Scientist: How does an antibody grip a helical surface where lysines and glutamates crowd around exposed leucines and aromatic rings? The target is a nucleotidyltransferase from Flavobacteriales, and the binder is an antibody Fv, numbered sequentially along each chain.

Target: MELDIRYKQRFANYTKALEQLKKALYYFEENAKNEKNDFLEIIGISVIKSFEFSFELAWNLMKDYATYQGITNVAGSRDAIREAFAMGLINEKNQMIWREMIISRNQSSHTYNQSTATDILKKIKEDYLFAFQDFEEKMKPLSQ

Starting design: VH: EVQLQQSGAELVKPGASVKLSCTASGFIFTKFTMHWVKQRPEQGLEWIGRIHLRSGEIKYDPKFQGKATITADTSSNSAYLQLSSLTSEDTAVYYCSRSTEFDIIDYWGQGTLVTVSA VL: DIQMTQSPSSLSASLGGKVTITCKASQDIVSRFAWYQHKPGKGPRLLIHYADVLRPGIPSRFSGSGSGRDYSFSISNLEPEDIATYYCLQTFYGVTFGGGTKLEIK

The two are predicted to dock like this:
């Protein structure tokens, strides 16, 4: 096993985080259907925190893989996403979605309010989850 | 209501090809993944492959590489399975199914019986 | 390729009783795992996903547990309508079904 390769270890953590995000979002959607508002805000916070964790793991995975390929000039998430796209790890249609995640990540860490949370939750369900899943599929064969 | 309506039973000769259809209704087709599953008589379920309709990506189980071709037509909300070079081992019920954005395979078609007979 | 070893291949139990079925994956599948009920002439029916989450509308006498490589499924208070073949399924590396468990009620 090549467990000492940093990006492969990061990928294992990313898959776990993505599973947690999917489970949290599933419960959020189910509670919204049943009009059970008692827990909806708490589950919504859990979804947003799971998004934040998944996003941090994702761009650090992009950075670790870039480093493994000999690319050393990756300073933050914007750089990591640019390099991941150049390396073919991000589909062209998802490139703008990954850049939008930077904005949502910033919003979630600075101020929590119902309007911002609702907008981020919608984007997670409609766009971000699919982008995370597409990236996971790209990394699976590279992380075997 | 979510429905996956599969095409009717097929009786075909060895060496021929067949194309099965699965028409979706009650959901936004392009947001889901469509799967094909084979069940031979008195045997278990075998995954053939899938098409991610959002991305267009197709994956096959290695056992079905070269045997199966999965396509889709988003204008008719239909997924297709083509089986080539049919043999008696291809006699089975073929199911289509969808998976959600959460990777949950939650709805299945009724199945299509394919019989390969000389 | 992922191997899914489902045990037992068949079992027989009394009405009102409890049964347990297990699945073992050849690799960690990160709880990307589900249980299905299959009756002749119908498509499979999802019971449990994420290893332990019951699908809405499925009776609470169905349960699942497990993580990593080892998963189990139980039916308590068995009813006649539970006569079926049960399959486990992983969805992390493509899709792989277990071999199935035929349940009979004596």
């Amino acid at each position: 096993m090549e467990l000492d390769i940093r990006y492969k270890q990061r990928f294992a953590n990313y898959t776990k985080a993505l599973e947690q995000l999917k489970k949290a979002l599933y419960y959020f959607e189910e509670n919204a259907k049943n009009e059970k508002n008692d827990f909806l805000e708490i589950i919504g916070i859990s979804v947003i925190k799971s998004f934040e964790f998944s996003f941090e793991l994702a761009w650090n995975l992009m950075k670790d893989y870039a480093t493994y390929q000999g690319i050393t000039n990756v300073a933050g998430s914007r750089d990591a996403i640019r390099e991941a796209f150049a390396m073919g790890l991000i589909n062209e249609k998802n490139q703008m979605i990954w850049r939008e995640m930077i904005i949502s990540r910033n919003q979630s860490s600075h101020t929590y309010n119902q309007s911002t949370a609702t907008d981020i939750l919608k984007k997670i369900k409609e766009d971000y989850l699919f982008a995370f899943q597409d990236f996971e599929e790209k990394m699976k064969p590279l992380s075997q | 209501e979510v429905q996956l309506q599969q095409s009717g039973a097929e009786l075909v000769k060895p060496g021929a090809s067949v194309k099965l259809s699965c028409t979706a209704s009650g959901f936004i087709f392009t947001k889901f993944t469509m799967h094909w599953v084979k069940q031979r008589p008195e045997q278990g379920l075998e995954w053939i492959g899938r098409i991610h309709l959002r991305s267009g990506e197709i994956k096959y189980d290695p056992k079905f590489q070269g045997k199966a071709t999965i396509t889709a037509d988003t204008s008719s909300n239909s997924a297709y399975l083509q089986l080539s070079s049919l043999t008696s081992e291809d006699t089975a019920v073929y199911y289509c199914s969808r998976s959600t954005e959460f990777d949950i395979i939650d709805y299945w078609g009724q199945g299509t019986l394919v019989t390969v007979s000389a | 390729d992922i191997q899914m070893t489902q045990s037992p291949s068949s079992l027989s139990a009394s009405l009102g009783g409890k049964v347990t079925i297990t699945c073992k994956a050849s690799q960690d599948i990160v709880s990307r795992f589900a249980w299905y009920q299959h009756k002749p002439g119908k498509g499979p029916r999802l019971l449990i996903h994420y290893a332990d989450v019951l699908r809405p509308g499925i009776p609470s006498r169905f349960s699942g547990s497990g993580s990593g490589r080892d998963y189990s499924f139980s039916i308590s208070n068995l009813e006649p309508e539970d006569i079926a073949t049960y399959y486990c399924l992983q969805t992390f590396y493509g899709v792989t079904f277990g071999g199935g468990t035929k349940l009979e009620i004596k």

Colleague: It has to cover the greasy patches while accommodating the charges around them. All structures and outcomes here come from computation rather than measurement, so real binding may differ.

Scientist: Should I expect heavy-chain p.Glu101Ser to leave binding intact, or change it?

Colleague: Leave it about intact, by prediction. Serine gives up glutamate's packing on target Leu129 and Phe130 but keeps the backbone hydrogen bond to Gln133. Light-chain Tyr50 gains a hydrogen bond to the target's Lys22 backbone. The starting design remains the parent sequence.

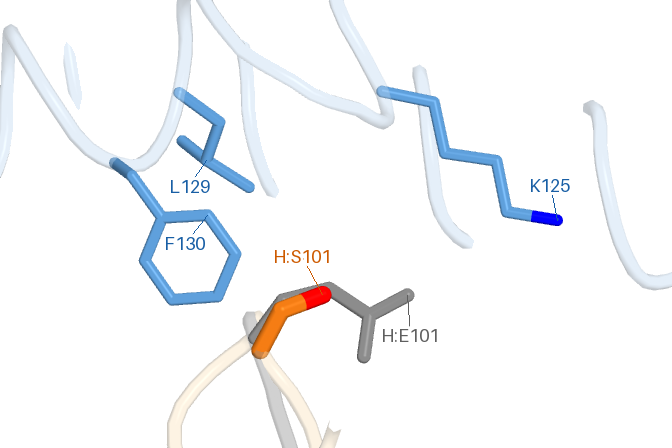
Heavy-chain p.Glu101Ser near Lys125, Leu129 and Phe130, with the old side chain gray, the new one orange and target residues blue. Each close-up shows one of several predicted models, with close polar atoms joined by dashes; a bond that most other predictions lack is treated as absent in the text.

Scientist: What does heavy-chain p.Phe102Lys do to affinity?

Colleague: Reduces it sharply in the prediction, leaving no reliable binding arrangement. Phenylalanine rests on target Leu25, Tyr26 and Leu129, and a charge probably suits that greasy patch poorly.

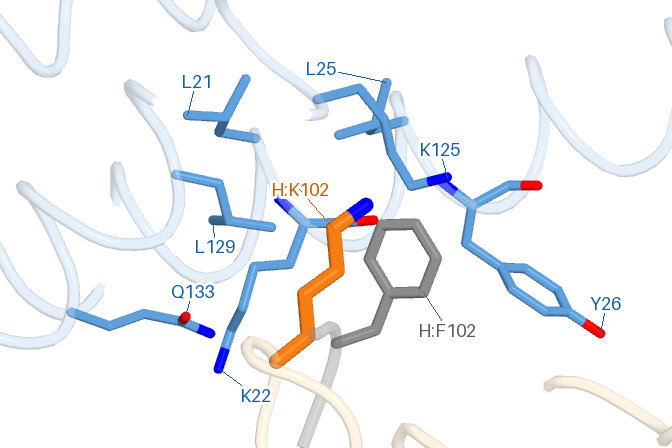
Heavy-chain p.Phe102Lys, overlaid on the parent's pose, near target Leu25, Tyr26 and Leu129.

Scientist: After heavy-chain p.Phe102Ile, does the binder attach better?

Colleague: No, it is modelled to attach about as before, so the parent sequence stays. Isoleucine keeps target Tyr26 and trades Leu25 and Leu129 for Lys22. Heavy-chain His52 takes over contact with target Phe130 from heavy-chain Arg54 and Glu101. Apparently a nonpolar side chain can serve here without a ring.

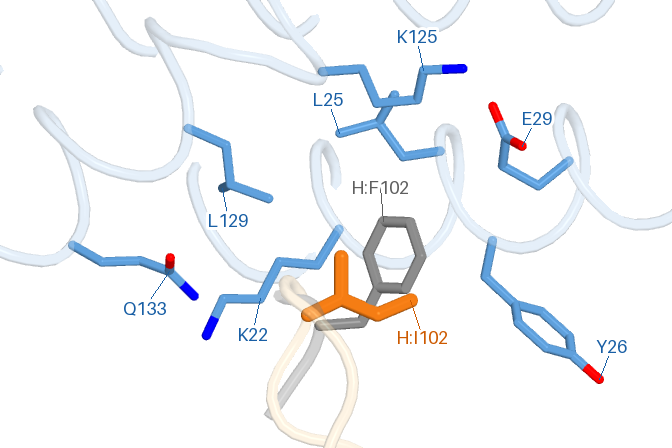
Heavy-chain p.Phe102Ile near target Lys22, Leu25, Tyr26 and Leu129.

Scientist: Does heavy-chain p.Glu101Gln leave affinity intact?

Colleague: No, predicted affinity increases, and this becomes the parent sequence. Glutamine keeps the packing on target Leu129 and Phe130 and the backbone bond to Gln133, though heavy-chain Asp103 loses its own bond to Gln133. Glutamine may win by shedding charge beside nonpolar residues while retaining the reach that serine lacks.

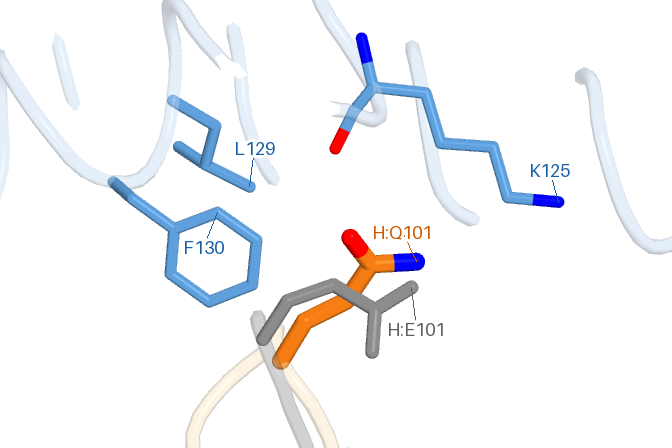
Heavy-chain p.Glu101Gln near target Lys125, Leu129 and Phe130.

Scientist: With heavy-chain p.Arg54Thr and light-chain p.Tyr50Gly together, is binding tighter than in the parent sequence?

Colleague: No, it is predicted to be far weaker, with no dependable docking. In the parent, the arginine pairs with target Asp127, bonds to the Glu126 backbone and touches Phe130, while the tyrosine lies against Lys23 and Tyr26. Both side chains shrink at once, so neither can be singled out.

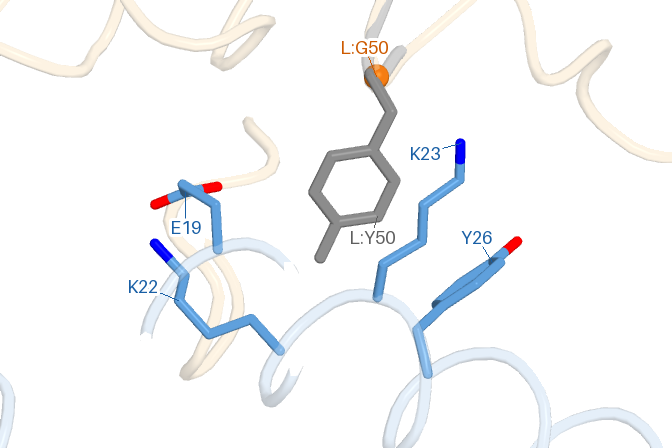
Light-chain p.Tyr50Gly, overlaid on the parent's pose, near target Glu19, Lys22, Lys23 and Tyr26.

Scientist: So if I introduce light-chain p.His49Val, does binding go down?

Colleague: Yes, computed binding drops steeply, and no convincing complex emerges. This framework histidine lies against target Tyr26 and hydrogen-bonds to it. Valine is shorter and has no polar group to offer.

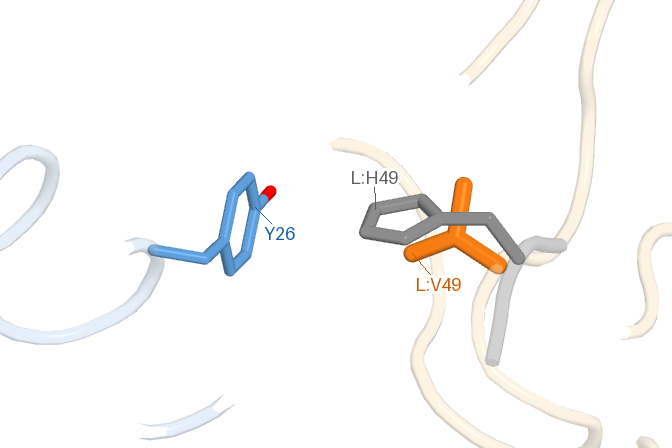
Light-chain p.His49Val, overlaid on the parent's pose, beside target Tyr26.

Scientist: Should I expect light-chain p.His49Phe to change binding?

Colleague: Yes, expect a large change for the worse, again without a trustworthy pose. Phenylalanine supplies a ring but is bulkier and nonpolar. The spot beside target Tyr26 seems to favor histidine's combination of size and polarity.

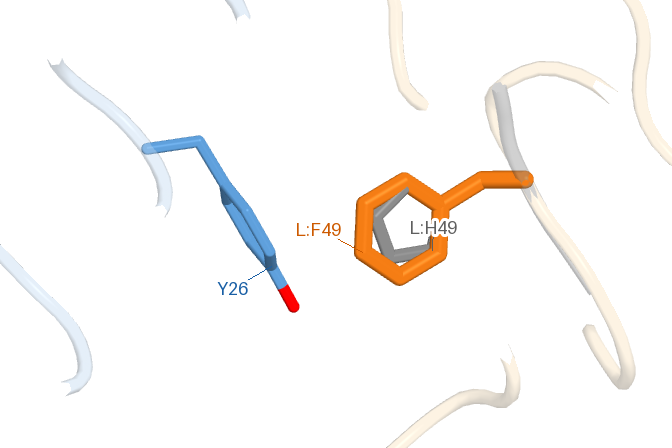
Light-chain p.His49Phe, overlaid on the parent's pose, beside target Tyr26.

Scientist: What does light-chain p.Tyr50Arg do to affinity?

Colleague: Reduces it greatly, as modelled, and the binder finds no secure placement. The ring that covers target Lys23 and Tyr26 gives way to a flexible, positive side chain. Lost packing is a likely cause, perhaps compounded by repulsion from the nearby lysines.

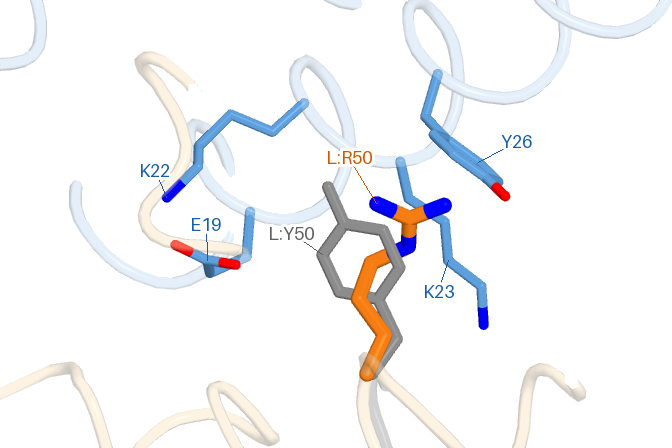
Light-chain p.Tyr50Arg, overlaid on the parent's pose, near target Glu19, Lys22, Lys23 and Tyr26.

Scientist: After light-chain p.His49Tyr and p.Tyr50Glu together, does it attach better?

Colleague: No, it is predicted to attach far less well, with its position uncertain. Glutamate might in principle pair with the target's lysines, but both residues that contact target Tyr26 are replaced, and their effects cannot be separated.

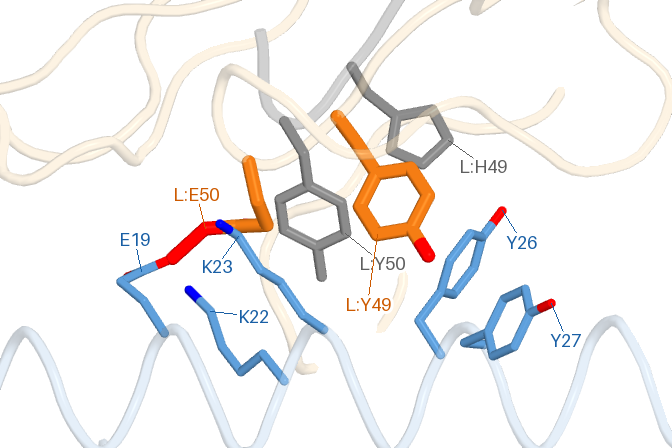
Light-chain p.His49Tyr and p.Tyr50Glu near target Lys22, Lys23, Tyr26 and Tyr27.

Scientist: Do heavy-chain p.Gln101Ser and light-chain p.Tyr93Asn together leave affinity intact?

Colleague: Yes, computed affinity is roughly intact, and the parent sequence stands. Serine keeps the backbone bond to target Gln133 but loses Leu129 and Phe130. Asparagine only grazes target Lys140 and Gln144, whereas tyrosine packs on Gln144, and light-chain Phe92 loses its packing on Lys140. The contacts do not explain why these losses cost so little.

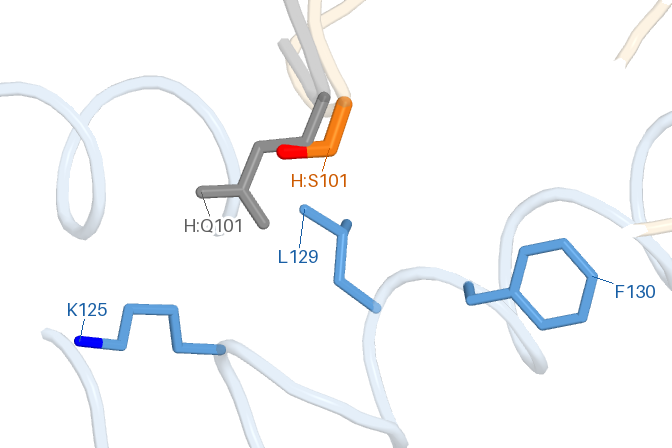
Heavy-chain p.Gln101Ser near target Lys125, Leu129 and Phe130.

Scientist: Does the light-chain p.Arg32Tyr variant bind more tightly than the parent sequence?

Colleague: No, less tightly, according to the prediction. Arginine forms salt bridges with target Glu19 and Glu136, despite sitting near Lys22. Tyrosine packs on Glu19 and Lys22 and hydrogen-bonds to the latter, while light-chain Tyr50 loses contact with target Tyr26. The salt bridges appear to be worth more than relief from the like charge.

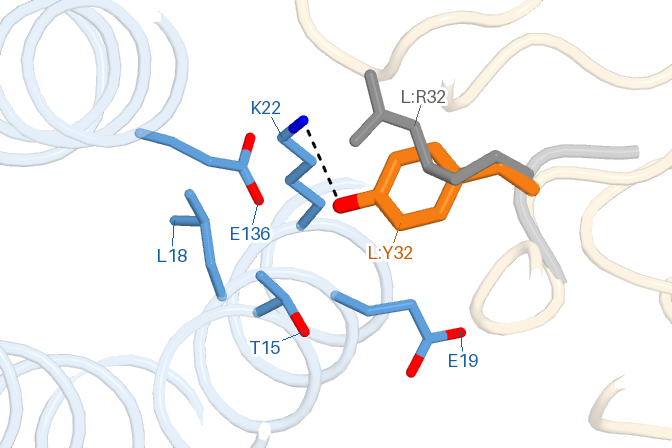
Light-chain p.Arg32Tyr near target Glu19, Lys22 and Glu136.

Scientist: If I introduce light-chain p.Tyr93Leu, does binding go down?

Colleague: Yes, predicted binding drops. Packing moves from target Gln144 to Lys140. Leucine may suit this polar edge less well than tyrosine or asparagine, though the contacts alone do not settle it.

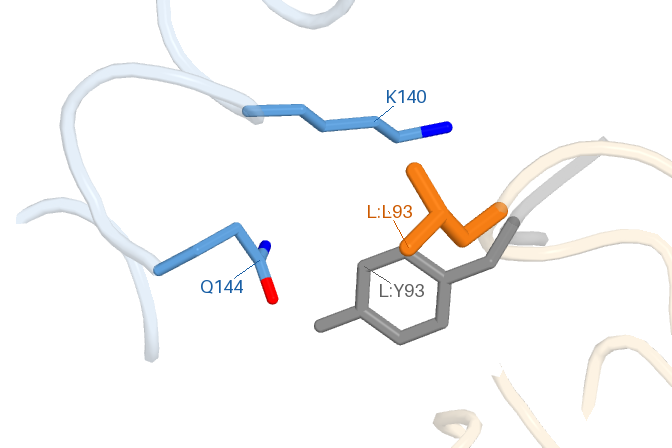
Light-chain p.Tyr93Leu near target Lys140 and Gln144.

Scientist: Should I expect heavy-chain p.Ser55Asn to leave binding intact, or change it?

Colleague: Change it for the better, by prediction, so it joins the parent sequence. Serine just brushes target Lys93, and asparagine makes no persistent contact. Neighboring heavy-chain Arg54 gains a salt bridge to target Asp134, so the benefit may be indirect, through the shape of the loop.

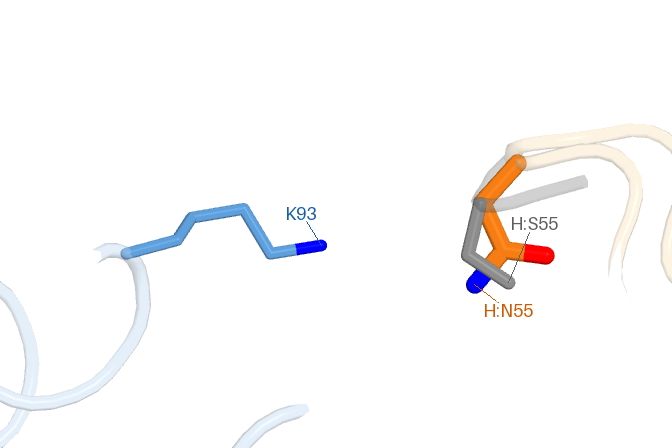
Heavy-chain p.Ser55Asn near target Lys93.

Scientist: What do heavy-chain p.Phe102Leu and p.Ile104Pro together do to affinity?

Colleague: They raise predicted affinity, and both enter the parent sequence. Leucine keeps target Lys22 and Leu25 but releases Tyr26 and Leu129, and proline gives up isoleucine's contact with Tyr26. Light-chain Tyr50 gains packing on target Lys22. Meanwhile heavy-chain Asp103 loses its salt bridge to Lys22, and light-chain His49 its hydrogen bond to Tyr26, so that bond seems dispensable here. Proline might stiffen the loop, but the contacts do not explain the gain, and neither edit can take sole credit.

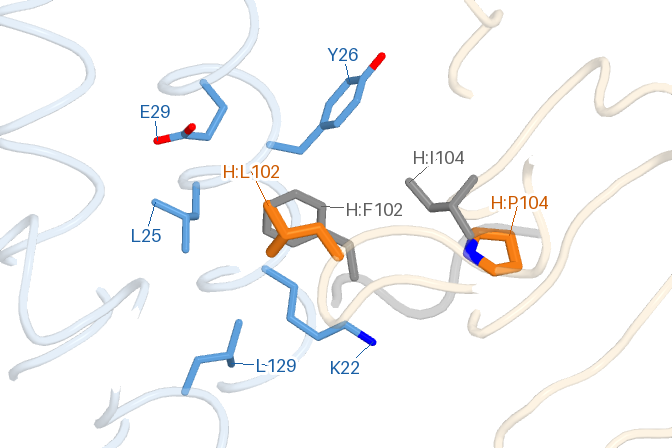
Heavy-chain p.Phe102Leu and p.Ile104Pro near target Lys22, Leu25, Tyr26 and Leu129.

Scientist: After light-chain p.Ser31Phe, does the binder attach better?

Colleague: No, it is modelled to attach much less well. Serine lightly touches target Glu19, whereas phenylalanine meets target Ser50 as the binder shifts position. Heavy-chain Gln101 loses its hydrogen bonds to target Lys125 and Gln133. The ring may be too bulky for the original arrangement.

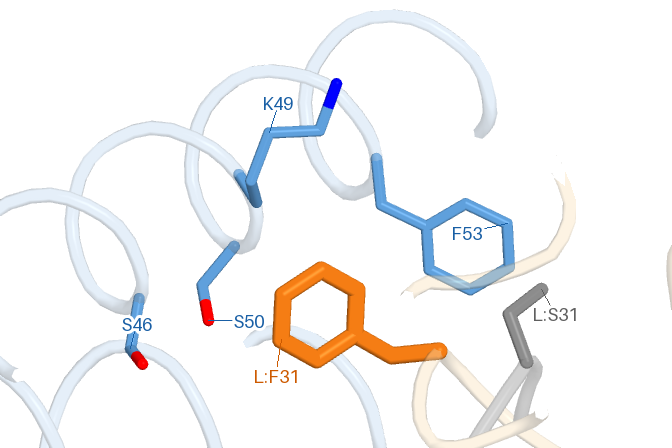
Light-chain p.Ser31Phe, with the parent laid onto the variant's pose, near target Ser46, Lys49, Ser50 and Phe53.

Scientist: Which design comes out best overall?

Colleague: The one carrying heavy-chain p.Ser55Asn, p.Glu101Gln, p.Phe102Leu and p.Ile104Pro, with the light chain unchanged. It is predicted to bind far better than the starting design, with a confidently modelled interface.

Final design: VH: EVQLQQSGAELVKPGASVKLSCTASGFIFTKFTMHWVKQRPEQGLEWIGRIHLRNGEIKYDPKFQGKATITADTSSNSAYLQLSSLTSEDTAVYYCSRSTQLDPIDYWGQGTLVTVSA VL: DIQMTQSPSSLSASLGGKVTITCKASQDIVSRFAWYQHKPGKGPRLLIHYADVLRPGIPSRFSGSGSGRDYSFSISNLEPEDIATYYCLQTFYGVTFGGGTKLEIK

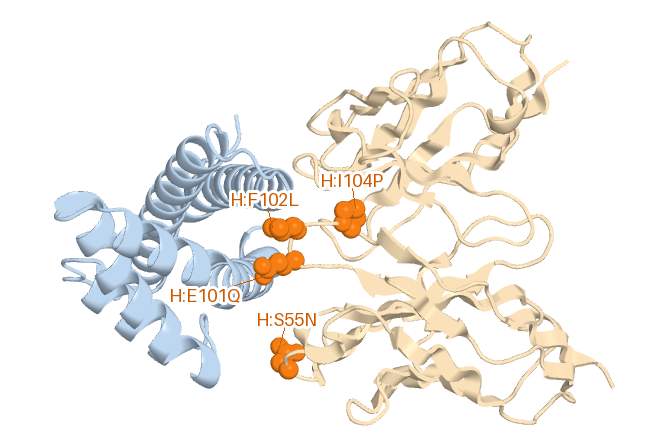
The whole final complex, with the target pale blue, the binder pale orange and side chains that differ from the start as orange spheres.

Scientist: What does this target want from a binder?

Colleague: On the light chain, the predictions favor histidine at 49 against target Tyr26, tyrosine at 50 across Glu19, Lys22, Lys23 and Tyr26, and arginine at 32 bridging Glu19 and Glu136. They also favor a small residue at 31 and tyrosine over leucine at 93. Light-chain Val30, Asp52, Val53 and Phe92 add contacts but go untested.

On the heavy chain, they favor neutral glutamine at 101 over target Leu129 and Phe130, a nonpolar side chain at 102 against Leu25, best as leucine paired with proline at 104, and asparagine at 55, beside the Arg54 that rests on target Phe130. They argue against lysine at heavy-chain 102, a bulky ring at light-chain 31, and replacing light-chain Arg32, His49 or Tyr50.